The surface that our nanobody covered on its target, a bacterial TipAS antibiotic-recognition domain-containing protein, was built mostly from helices. It was rich in tryptophan, tyrosine and phenylalanine, with charged side chains scattered among them.

The target had this sequence: MNRNIEPFDDKAYEEEAHRRWGDTPAWKESRRRTASYGPKDWEAIKKEADGIVRAMADLQATGADPTSPPAMDLADQYRRHIDRWFYPCSREIHAQLGTMYVEDPRFAATYEKYRPGLAVFVRDAIHANARRG

The nanobody began as this one: EVQLVESGGGVVQPGGSLRLSCAASGSIPSNYIMAWYRQAPGKQRELVALIDRNGGTYSADSVKGRFTISRVNAKDTVYLQMNSLRPEDTALYYCYMMSFGPGPLLDYWGQGTLVTVSS

Backbone model:
Amino acid sequence: MNRNIEPFDDKAYEEEAHRRWGDTPAWKESRRRTASYGPKDWEAIKKEADGIVRAMADLQATGADPTSPPAMDLADQYRRHIDRWFYPCSREIHAQLGTMYVEDPRFAATYEKYRPGLAVFVRDAIHANARRG
Amino acid sequence: EVQLVESGGGVVQPGGSLRLSCAASGSIPSNYIMAWYRQAPGKQRELVALIDRNGGTYSADSVKGRFTISRVNAKDTVYLQMNSLRPEDTALYYCYMMSFGPGPLLDYWGQGTLVTVSS
Repeated sequence: MNRNIEPFDDKAYEEEAHRRWGDTPAWKESRRRTASYGPKDWEAIKKEADGIVRAMADLQATGADPTSPPAMDLADQYRRHIDRWFYPCSREIHAQLGTMYVEDPRFAATYEKYRPGLAVFVRDAIHANARRG
Repeated sequence: EVQLVESGGGVVQPGGSLRLSCAASGSIPSNYIMAWYRQAPGKQRELVALIDRNGGTYSADSVKGRFTISRVNAKDTVYLQMNSLRPEDTALYYCYMMSFGPGPLLDYWGQGTLVTVSS
């Protein structure tokens, strides 16, 4: 495998970033909220996220513009999902997450399993939603 | 980048016991849950037991009282102690980790370890 110069593919960097990330306010809030979650909560979280992403893929399949109101509404549902379960998630924070979904190969691969090009579609919808508010 | 390696599967008689282990390595996330799932031939994969980083546990009703999930905090290792095994427990057992936090949920699966309960 030809190694990309991208810094995010370094195993040591990823381990350090994950360790240091553990001190962020979002990490602390996520840990606080999830301390009481059981399997039914985790099932609901996964089902809700999956439903939103499948709806995104279905919309993409129709040829819809990721900046259209239906795409932006789904992006806002995704933001509210994070806000409900894990930490306060503003449109600005969500926009940063959208960028990461495309730039981090682990996250991009998750979306690409639903439909080719979905990671970019999701990012664009998230960014558009952040701009309309 | 997260690798989950299961061990401890094998062939055992009904009523016997096995202990599965799962070692997590690589870029271990700060927040995660770990679980055991199982899949019998022709069936859908089902949750068997779950443990969070704080030691909270759950076991599915079908195995409650017989299977116990536990962990060694210092090693990112979880165990599944399986007692009073029955033929219907025969399945491929998968270690599972789900990371969570400010980013999206990420799922990691092990390769599976086979448990066969037969006389």

Structures and outcomes alike were computed, not measured, so every change in binding reflects a model's assessment of the variant's interface. Residues are numbered sequentially along each chain, without an antibody numbering scheme.

At the start, the binder's first recognition loop, CDR1, lay against target Trp27 and Trp42, and CDR2 rested on target Pro39. CDR3 reached across several aromatic side chains, and its Asp107 formed a salt bridge with target Lys46. Each round of substitutions was made on the best design so far, which we will call the template, and judged against it.

The first round made Phe100Ala, and predicted binding was preserved. The binder's CDR3 phenylalanine had touched target Thr34, Trp42 and Phe86, whereas alanine reached only Trp42. The binder shifted, and its Pro102 picked up target Phe86 while losing a backbone hydrogen bond to target Tyr87. That rearrangement may have compensated for the missing ring. The template stayed as it was.

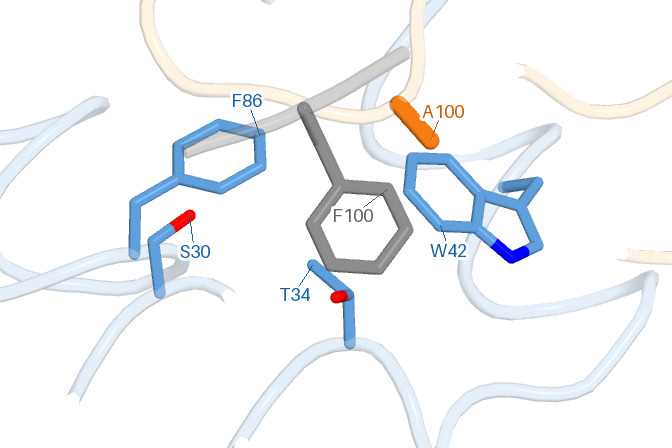
Phe100Ala beside target Ser30, Thr34, Trp42 and Phe86, with the old side chain in gray, the new one in orange and target residues in blue. Dashes in these pictures mark polar contacts in a single prediction; the text goes by what most predictions agree on, which may be fewer bonds.

Round two paired Leu105Tyr with Asp107Glu, and the prediction placed them level with the template. In CDR3, position 105 traded target Phe86 for Ile45 and Ala49, while the longer acid at 107 kept the salt bridge to target Lys46. Nearby, binder Pro102 and Pro104 lost packing against target Tyr87 and Phe107, respectively. Gains and losses apparently balanced, and neither substitution was kept.

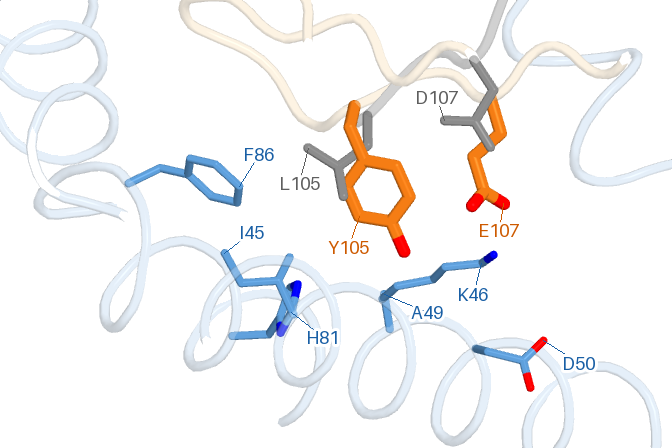
Leu105Tyr and Asp107Glu with target residues including Ile45, Lys46, Ala49 and Phe86.

With Pro104Gly, in round three, the binder was predicted to hold the target just as tightly. The proline had rested against target Tyr101 and Phe107, which glycine only grazed in a shifted pose. That packing therefore seemed dispensable in this design, but with nothing gained, the proline stayed.

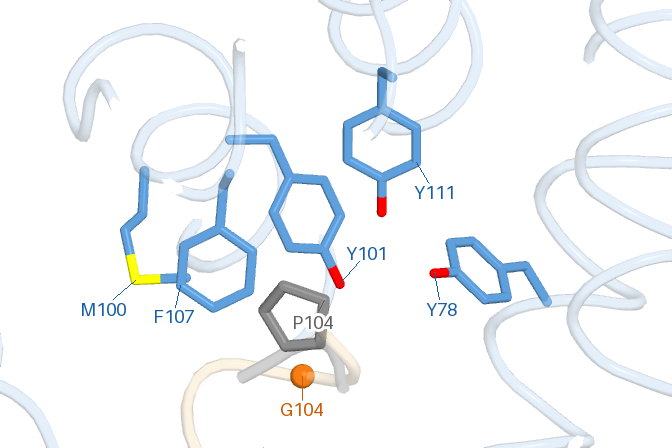
Pro104Gly among target Tyr78, Met100, Tyr101, Phe107 and Tyr111.

Round four combined Asn31Asp, Tyr58Asp and Asp107Glu, and the predicted outcome was a gain of affinity. As the pose adjusted, CDR1 position 31 exchanged packing on target Trp27 for a salt bridge with target Arg31. In CDR2, Asp58 touched target Pro39 as tyrosine had, and binder Glu107 maintained the bridge to target Lys46. Added negative charge plausibly suited this face's basic residues, although no single substitution could be credited. All three entered the template.

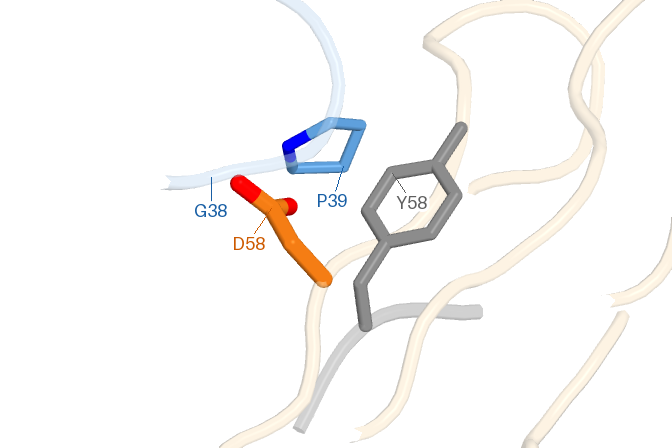
Tyr58Asp next to target Gly38 and Pro39.

Tyr32Arg, in round five, seemed to leave predicted affinity intact. Neither side chain at this CDR1 position made lasting contact with the target, which probably explained why so different a residue was tolerated. Binder Pro104 gained a contact with target Tyr111, but the template was unchanged.

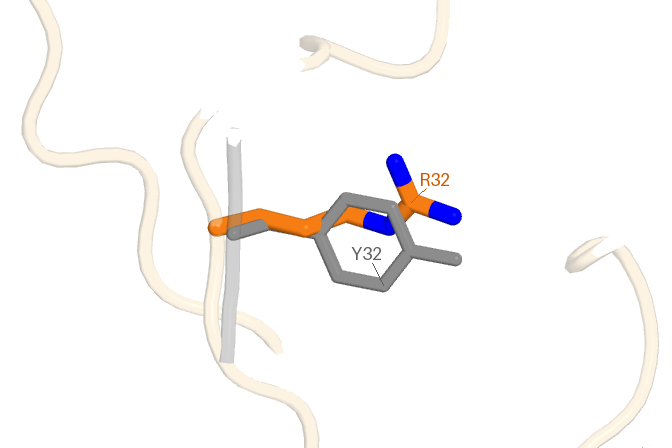
Tyr32Arg, with no target residue near enough to be drawn.

In round six, the computed effect of Tyr32Arg together with Gly103Trp was a large improvement. Position 32 again made no stable contact. In CDR3, glycine had merely brushed target Leu97, Met100 and Phe107, but tryptophan packed against target Glu14, Ala17, Trp21, Trp27, Met100 and Phe107. Binder Gly101 gained a backbone hydrogen bond to target Ser30, while binder Asp31 lost its salt bridge. Since Tyr32Arg alone had been neutral, the gain pointed to the tryptophan, whose broad ring presumably filled a largely nonpolar hollow. Both substitutions were carried forward.

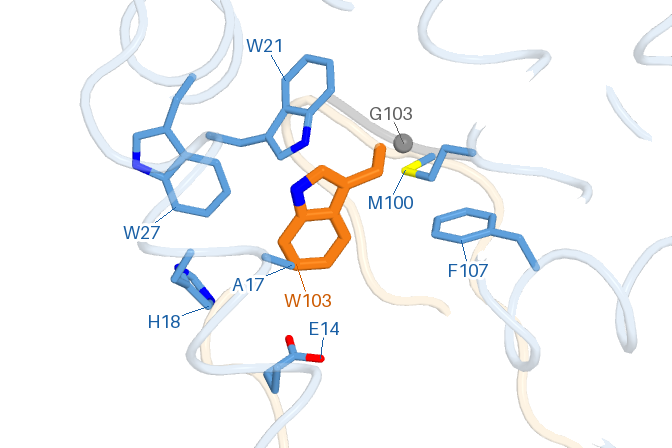
Gly103Trp with target Glu14, Ala17, His18, Trp21, Trp27, Met100 and Phe107.

Round seven introduced Gly56Ala, Leu105Gly and Glu107Tyr, and predicted binding was greatly diminished. In the template, Gly56 and Leu105 had only skimmed the target, whereas Glu107 had paired with target Lys46. Removing that charge was a plausible cause, but the variant could not be placed reliably on the target, so its contacts offered no explanation. It was discarded.

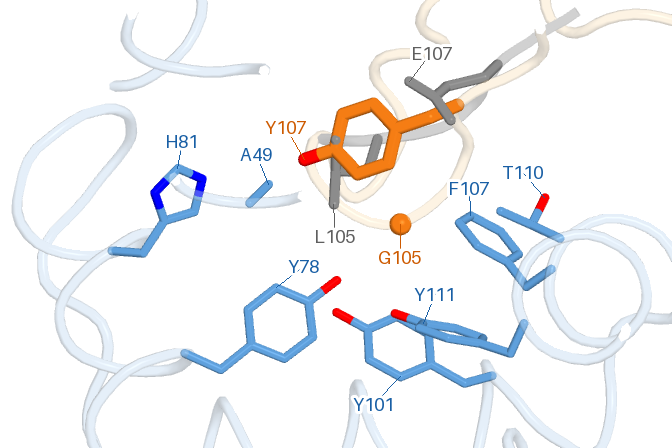
Glu107Tyr and Leu105Gly with target residues including Ala49, Tyr78, Phe107 and Thr110.

For round eight, the prediction put Phe100Ile above the template. Phenylalanine had contacted target Thr34 and Trp42, and isoleucine retained only Trp42. The binder settled differently, its Arg53 gaining a hydrogen bond to the backbone of target Thr34 as its Gly101 lost the one to target Ser30. Alanine had been merely neutral in the starting design, so perhaps a medium-sized side chain offered a useful balance of room and packing. Ile100 joined the template.

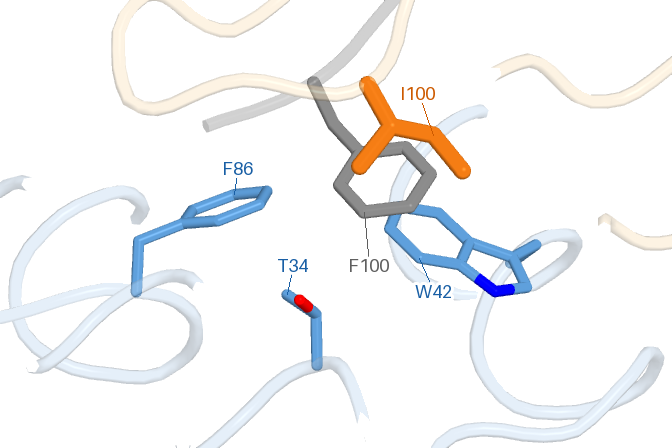
Phe100Ile beside target Thr34, Trp42 and Phe86.

With Tyr96Arg and Pro104Ile, in round nine, the binder was expected to bind far less tightly. Its Tyr96 had lain against target Lys46, and Pro104 by now sat on target Ile82 and Phe86. Arginine might have repelled the lysine, and losing proline might have loosened CDR3, but no trustworthy pose emerged to support either idea. The pair was dropped.

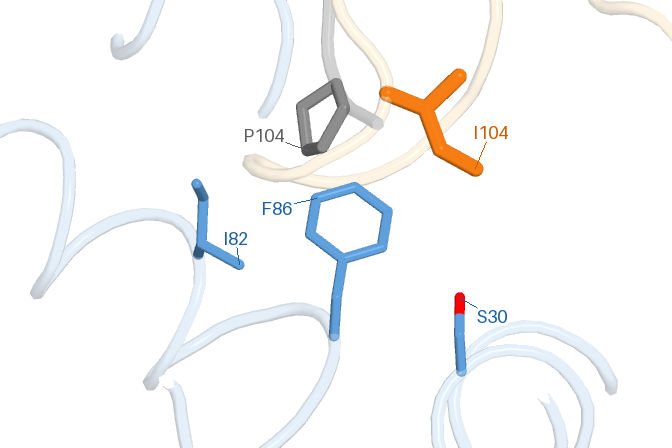
Pro104Ile, laid onto the earlier design's pose, with target Ser30, Ile82 and Phe86.

Round ten tested Glu107Gln alone, and the prediction was a loss of affinity. The binder's glutamate had made a salt bridge to target Lys46, along with packing and a backbone hydrogen bond to target Thr110. Glutamine kept only the packing. Because the two side chains are nearly the same size, the comparison suggested that the negative charge mattered. Glutamate was retained.

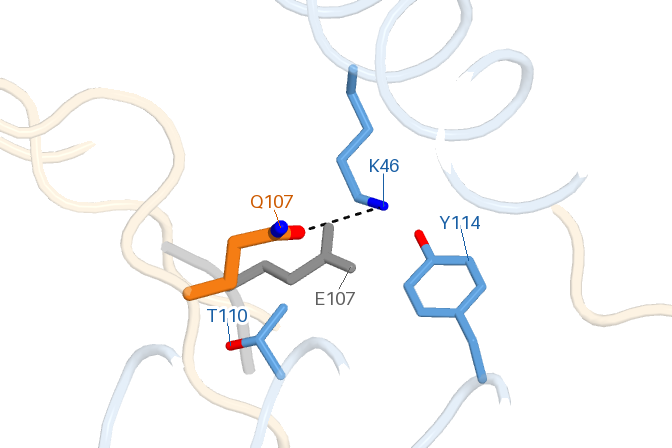
Glu107Gln with target Lys46, Thr110 and Tyr114.

In round eleven, Ile33Phe, Leu50Gly and Gly101Glu seemed to diminish modelled affinity sharply. Binder Phe33 kept isoleucine's contact with target Trp42 and added Pro39, but Gly50 gave up nearly all of leucine's packing on those same residues. Binder Glu101 lay against target Trp27, where glycine had hardly touched the target. Lost nonpolar packing or an awkwardly placed charge could have hurt, as could the loss of binder Arg53's bond to the target backbone. None of the three was kept.

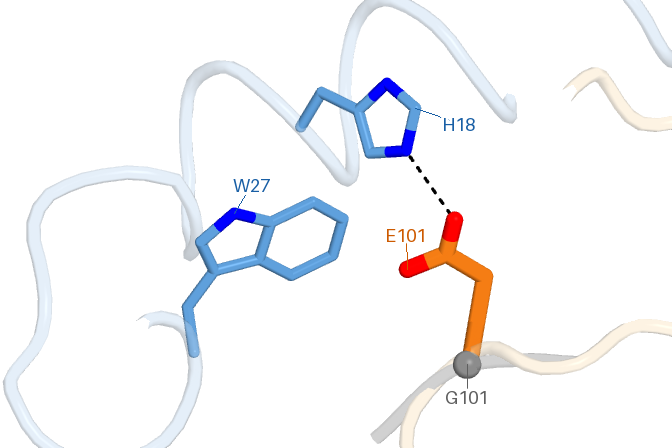
Gly101Glu near target His18 and Trp27.

The predicted effect of Ile33Phe, Leu50Glu and Leu106Trp, in round twelve, was a large reduction in binding. The binder moved, and its positions 33 and 50 both lost target Trp42, although Glu50 still touched target Pro39. Binder Trp106 met target Arg106 and Phe107, just as leucine had. Poorer nonpolar cover around Trp42 seemed a likely cost, though the substitutions were not separated. The template stood.

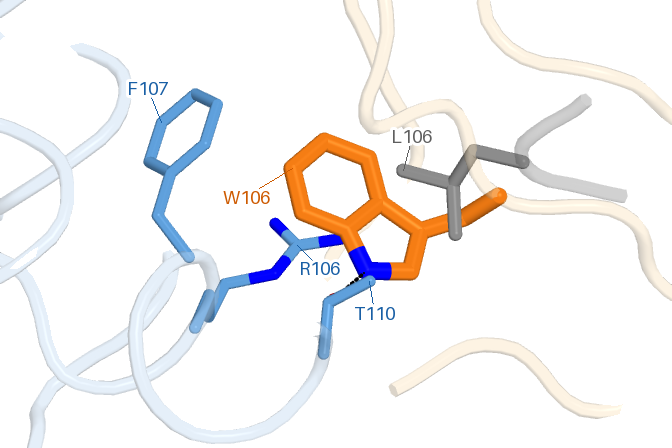
Leu106Trp with target Arg106, Phe107 and Thr110, the old binder laid onto the new pose.

Round thirteen made Arg53Ile, and computed binding fell steeply. This CDR2 arginine had packed against target Thr34 and hydrogen-bonded to it, including to its backbone. Isoleucine, whose side chain cannot form such bonds, only grazed target Arg31. The pose changed and binder Asp58 lost a salt bridge to target Lys40, and new hydrogen bonds elsewhere apparently could not compensate. Arginine stayed.

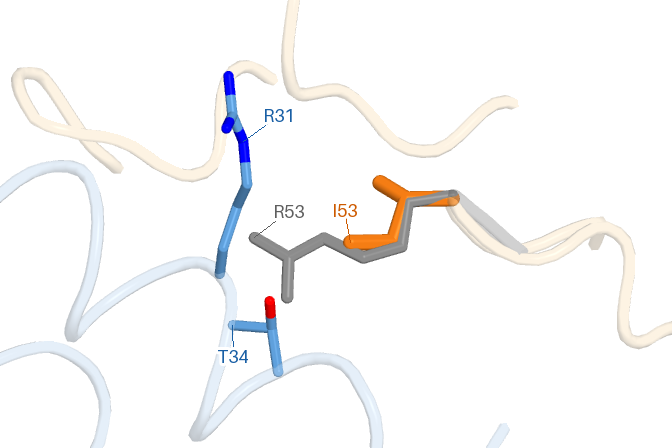
Arg53Ile near target Arg31 and Thr34, the old binder laid onto the new pose.

In round fourteen, the prediction ranked Asp58Tyr with Glu107Gln far below the template. Binder Tyr58 packed against target Pro39 and Glu43, removing aspartate's like-charge approach to Glu43 but also its salt bridge to target Lys40. Binder Gln107 held target Lys46 by a hydrogen bond instead of a salt bridge. The drop exceeded that for Glu107Gln alone, suggesting that Asp58 also contributed. Both acids remained.

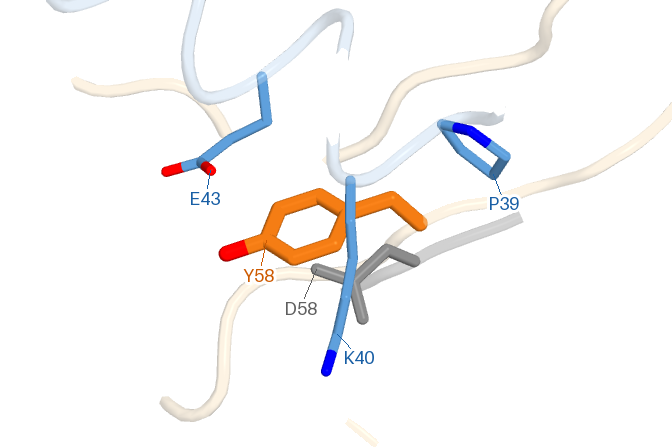
Asp58Tyr beside target Pro39, Lys40 and Glu43.

With Arg53Ser, in round fifteen, the modelled binder appeared to bind less tightly. Serine lost arginine's hold on target Thr34 and found no steady partner, and binder Glu107 came away from target Thr110. Serine cost less than isoleucine had, but it was probably too short to replace arginine's hydrogen bonds. It was not adopted.

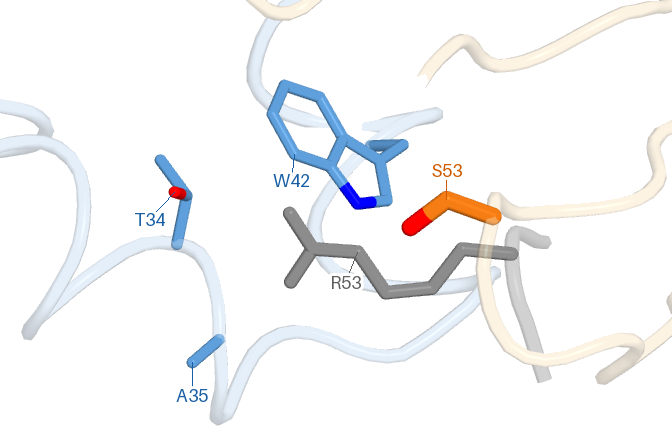
Arg53Ser with target Thr34, Ala35 and Trp42.

Round sixteen brought Gly101Ala, and the predicted result was a loss of affinity. Glycine had lightly touched target Ser30 and Phe86, while alanine made no persistent contact, and binder Trp103 lost its packing against target Trp27. Glycine can adopt backbone angles that other residues resist, so it may have helped CDR3 position the tryptophan. The template kept it.

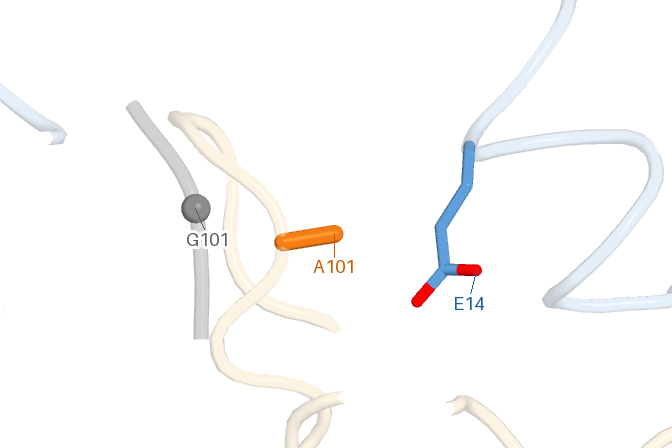
Gly101Ala with target Glu14.

Gly56Ile and Met98Trp, in round seventeen, seemed to weaken predicted affinity greatly. Binder Ile56 packed against target Pro39, which glycine had scarcely reached, and Trp98 added target Ile45 and Lys46 to methionine's contact with Trp42. However, binder Arg53 and Glu107 lost hydrogen bonding to target Thr34 and Thr110, respectively, and binder Pro104 left target Ile82. The extra bulk may have disturbed the wider fit, and the pair was rejected.

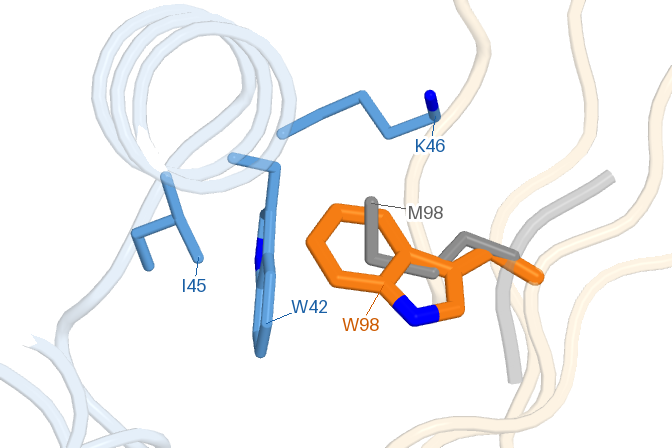
Met98Trp beside target Trp42, Ile45 and Lys46.

In round eighteen, the computed effect of Tyr96Pro, Gly101Thr and Leu105Phe was a large reduction in binding. Binder Tyr96 had rested on target Lys46 and Leu105 on target Thr110 and Tyr114, while Gly101 had made only glancing contact. Proline and threonine could both have constrained CDR3, but without a dependable pose the cause remained open. These substitutions were set aside.

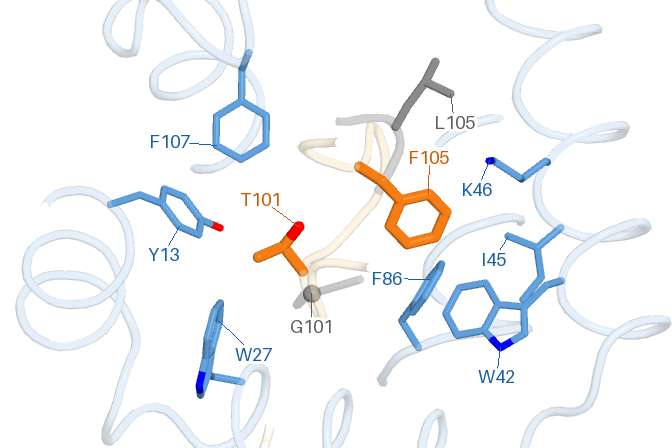
Leu105Phe and Gly101Thr with target residues including Trp27, Trp42, Phe86 and Phe107.

The best design overall was therefore the template from round eight, carrying Asn31Asp, Tyr32Arg, Tyr58Asp, Phe100Ile, Gly103Trp and Asp107Glu. Its interface was modelled with confidence, and it was predicted to bind far better than the starting nanobody.

This was its sequence: EVQLVESGGGVVQPGGSLRLSCAASGSIPSDRIMAWYRQAPGKQRELVALIDRNGGTDSADSVKGRFTISRVNAKDTVYLQMNSLRPEDTALYYCYMMSIGPWPLLEYWGQGTLVTVSS

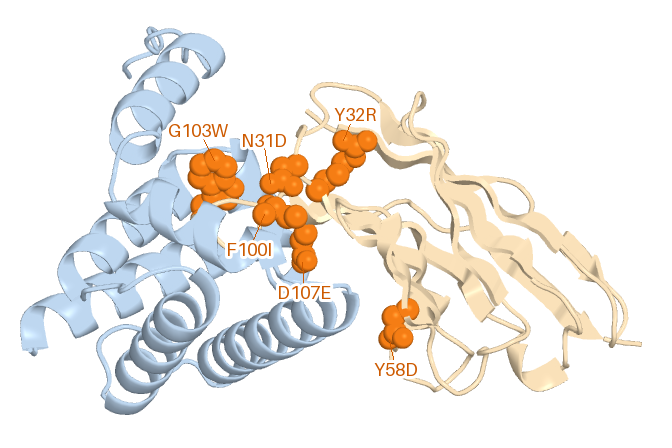
The whole final complex, with the target in pale blue, the binder in pale orange and the side chains that differ from the start as orange spheres.

So what did this target want from a binder? The predictions favored, above all, a tryptophan at binder position 103, set against target Trp27, Met100 and Phe107, with glycine at 101 beside it in the loop. Around target Trp42 they favored nonpolar side chains of moderate size, the binder's Ile33, Leu50, Met98 and Ile100, although only position 100 was tested alone. Among polar contacts, they favored arginine at binder position 53 to hydrogen-bond with target Thr34, an acid at 107 for target Lys46 and, on less direct evidence, an acid at 58 for target Lys40.

The predictions argued against neutralizing those acids, shortening the arginine or adding a side chain at 101. Judging from combined substitutions, they also disfavored crowding target Trp42 with larger rings, removing the binder's Leu50 or replacing its Tyr96. Extra contact at one position was of little predicted value when hydrogen bonds and packing were lost elsewhere.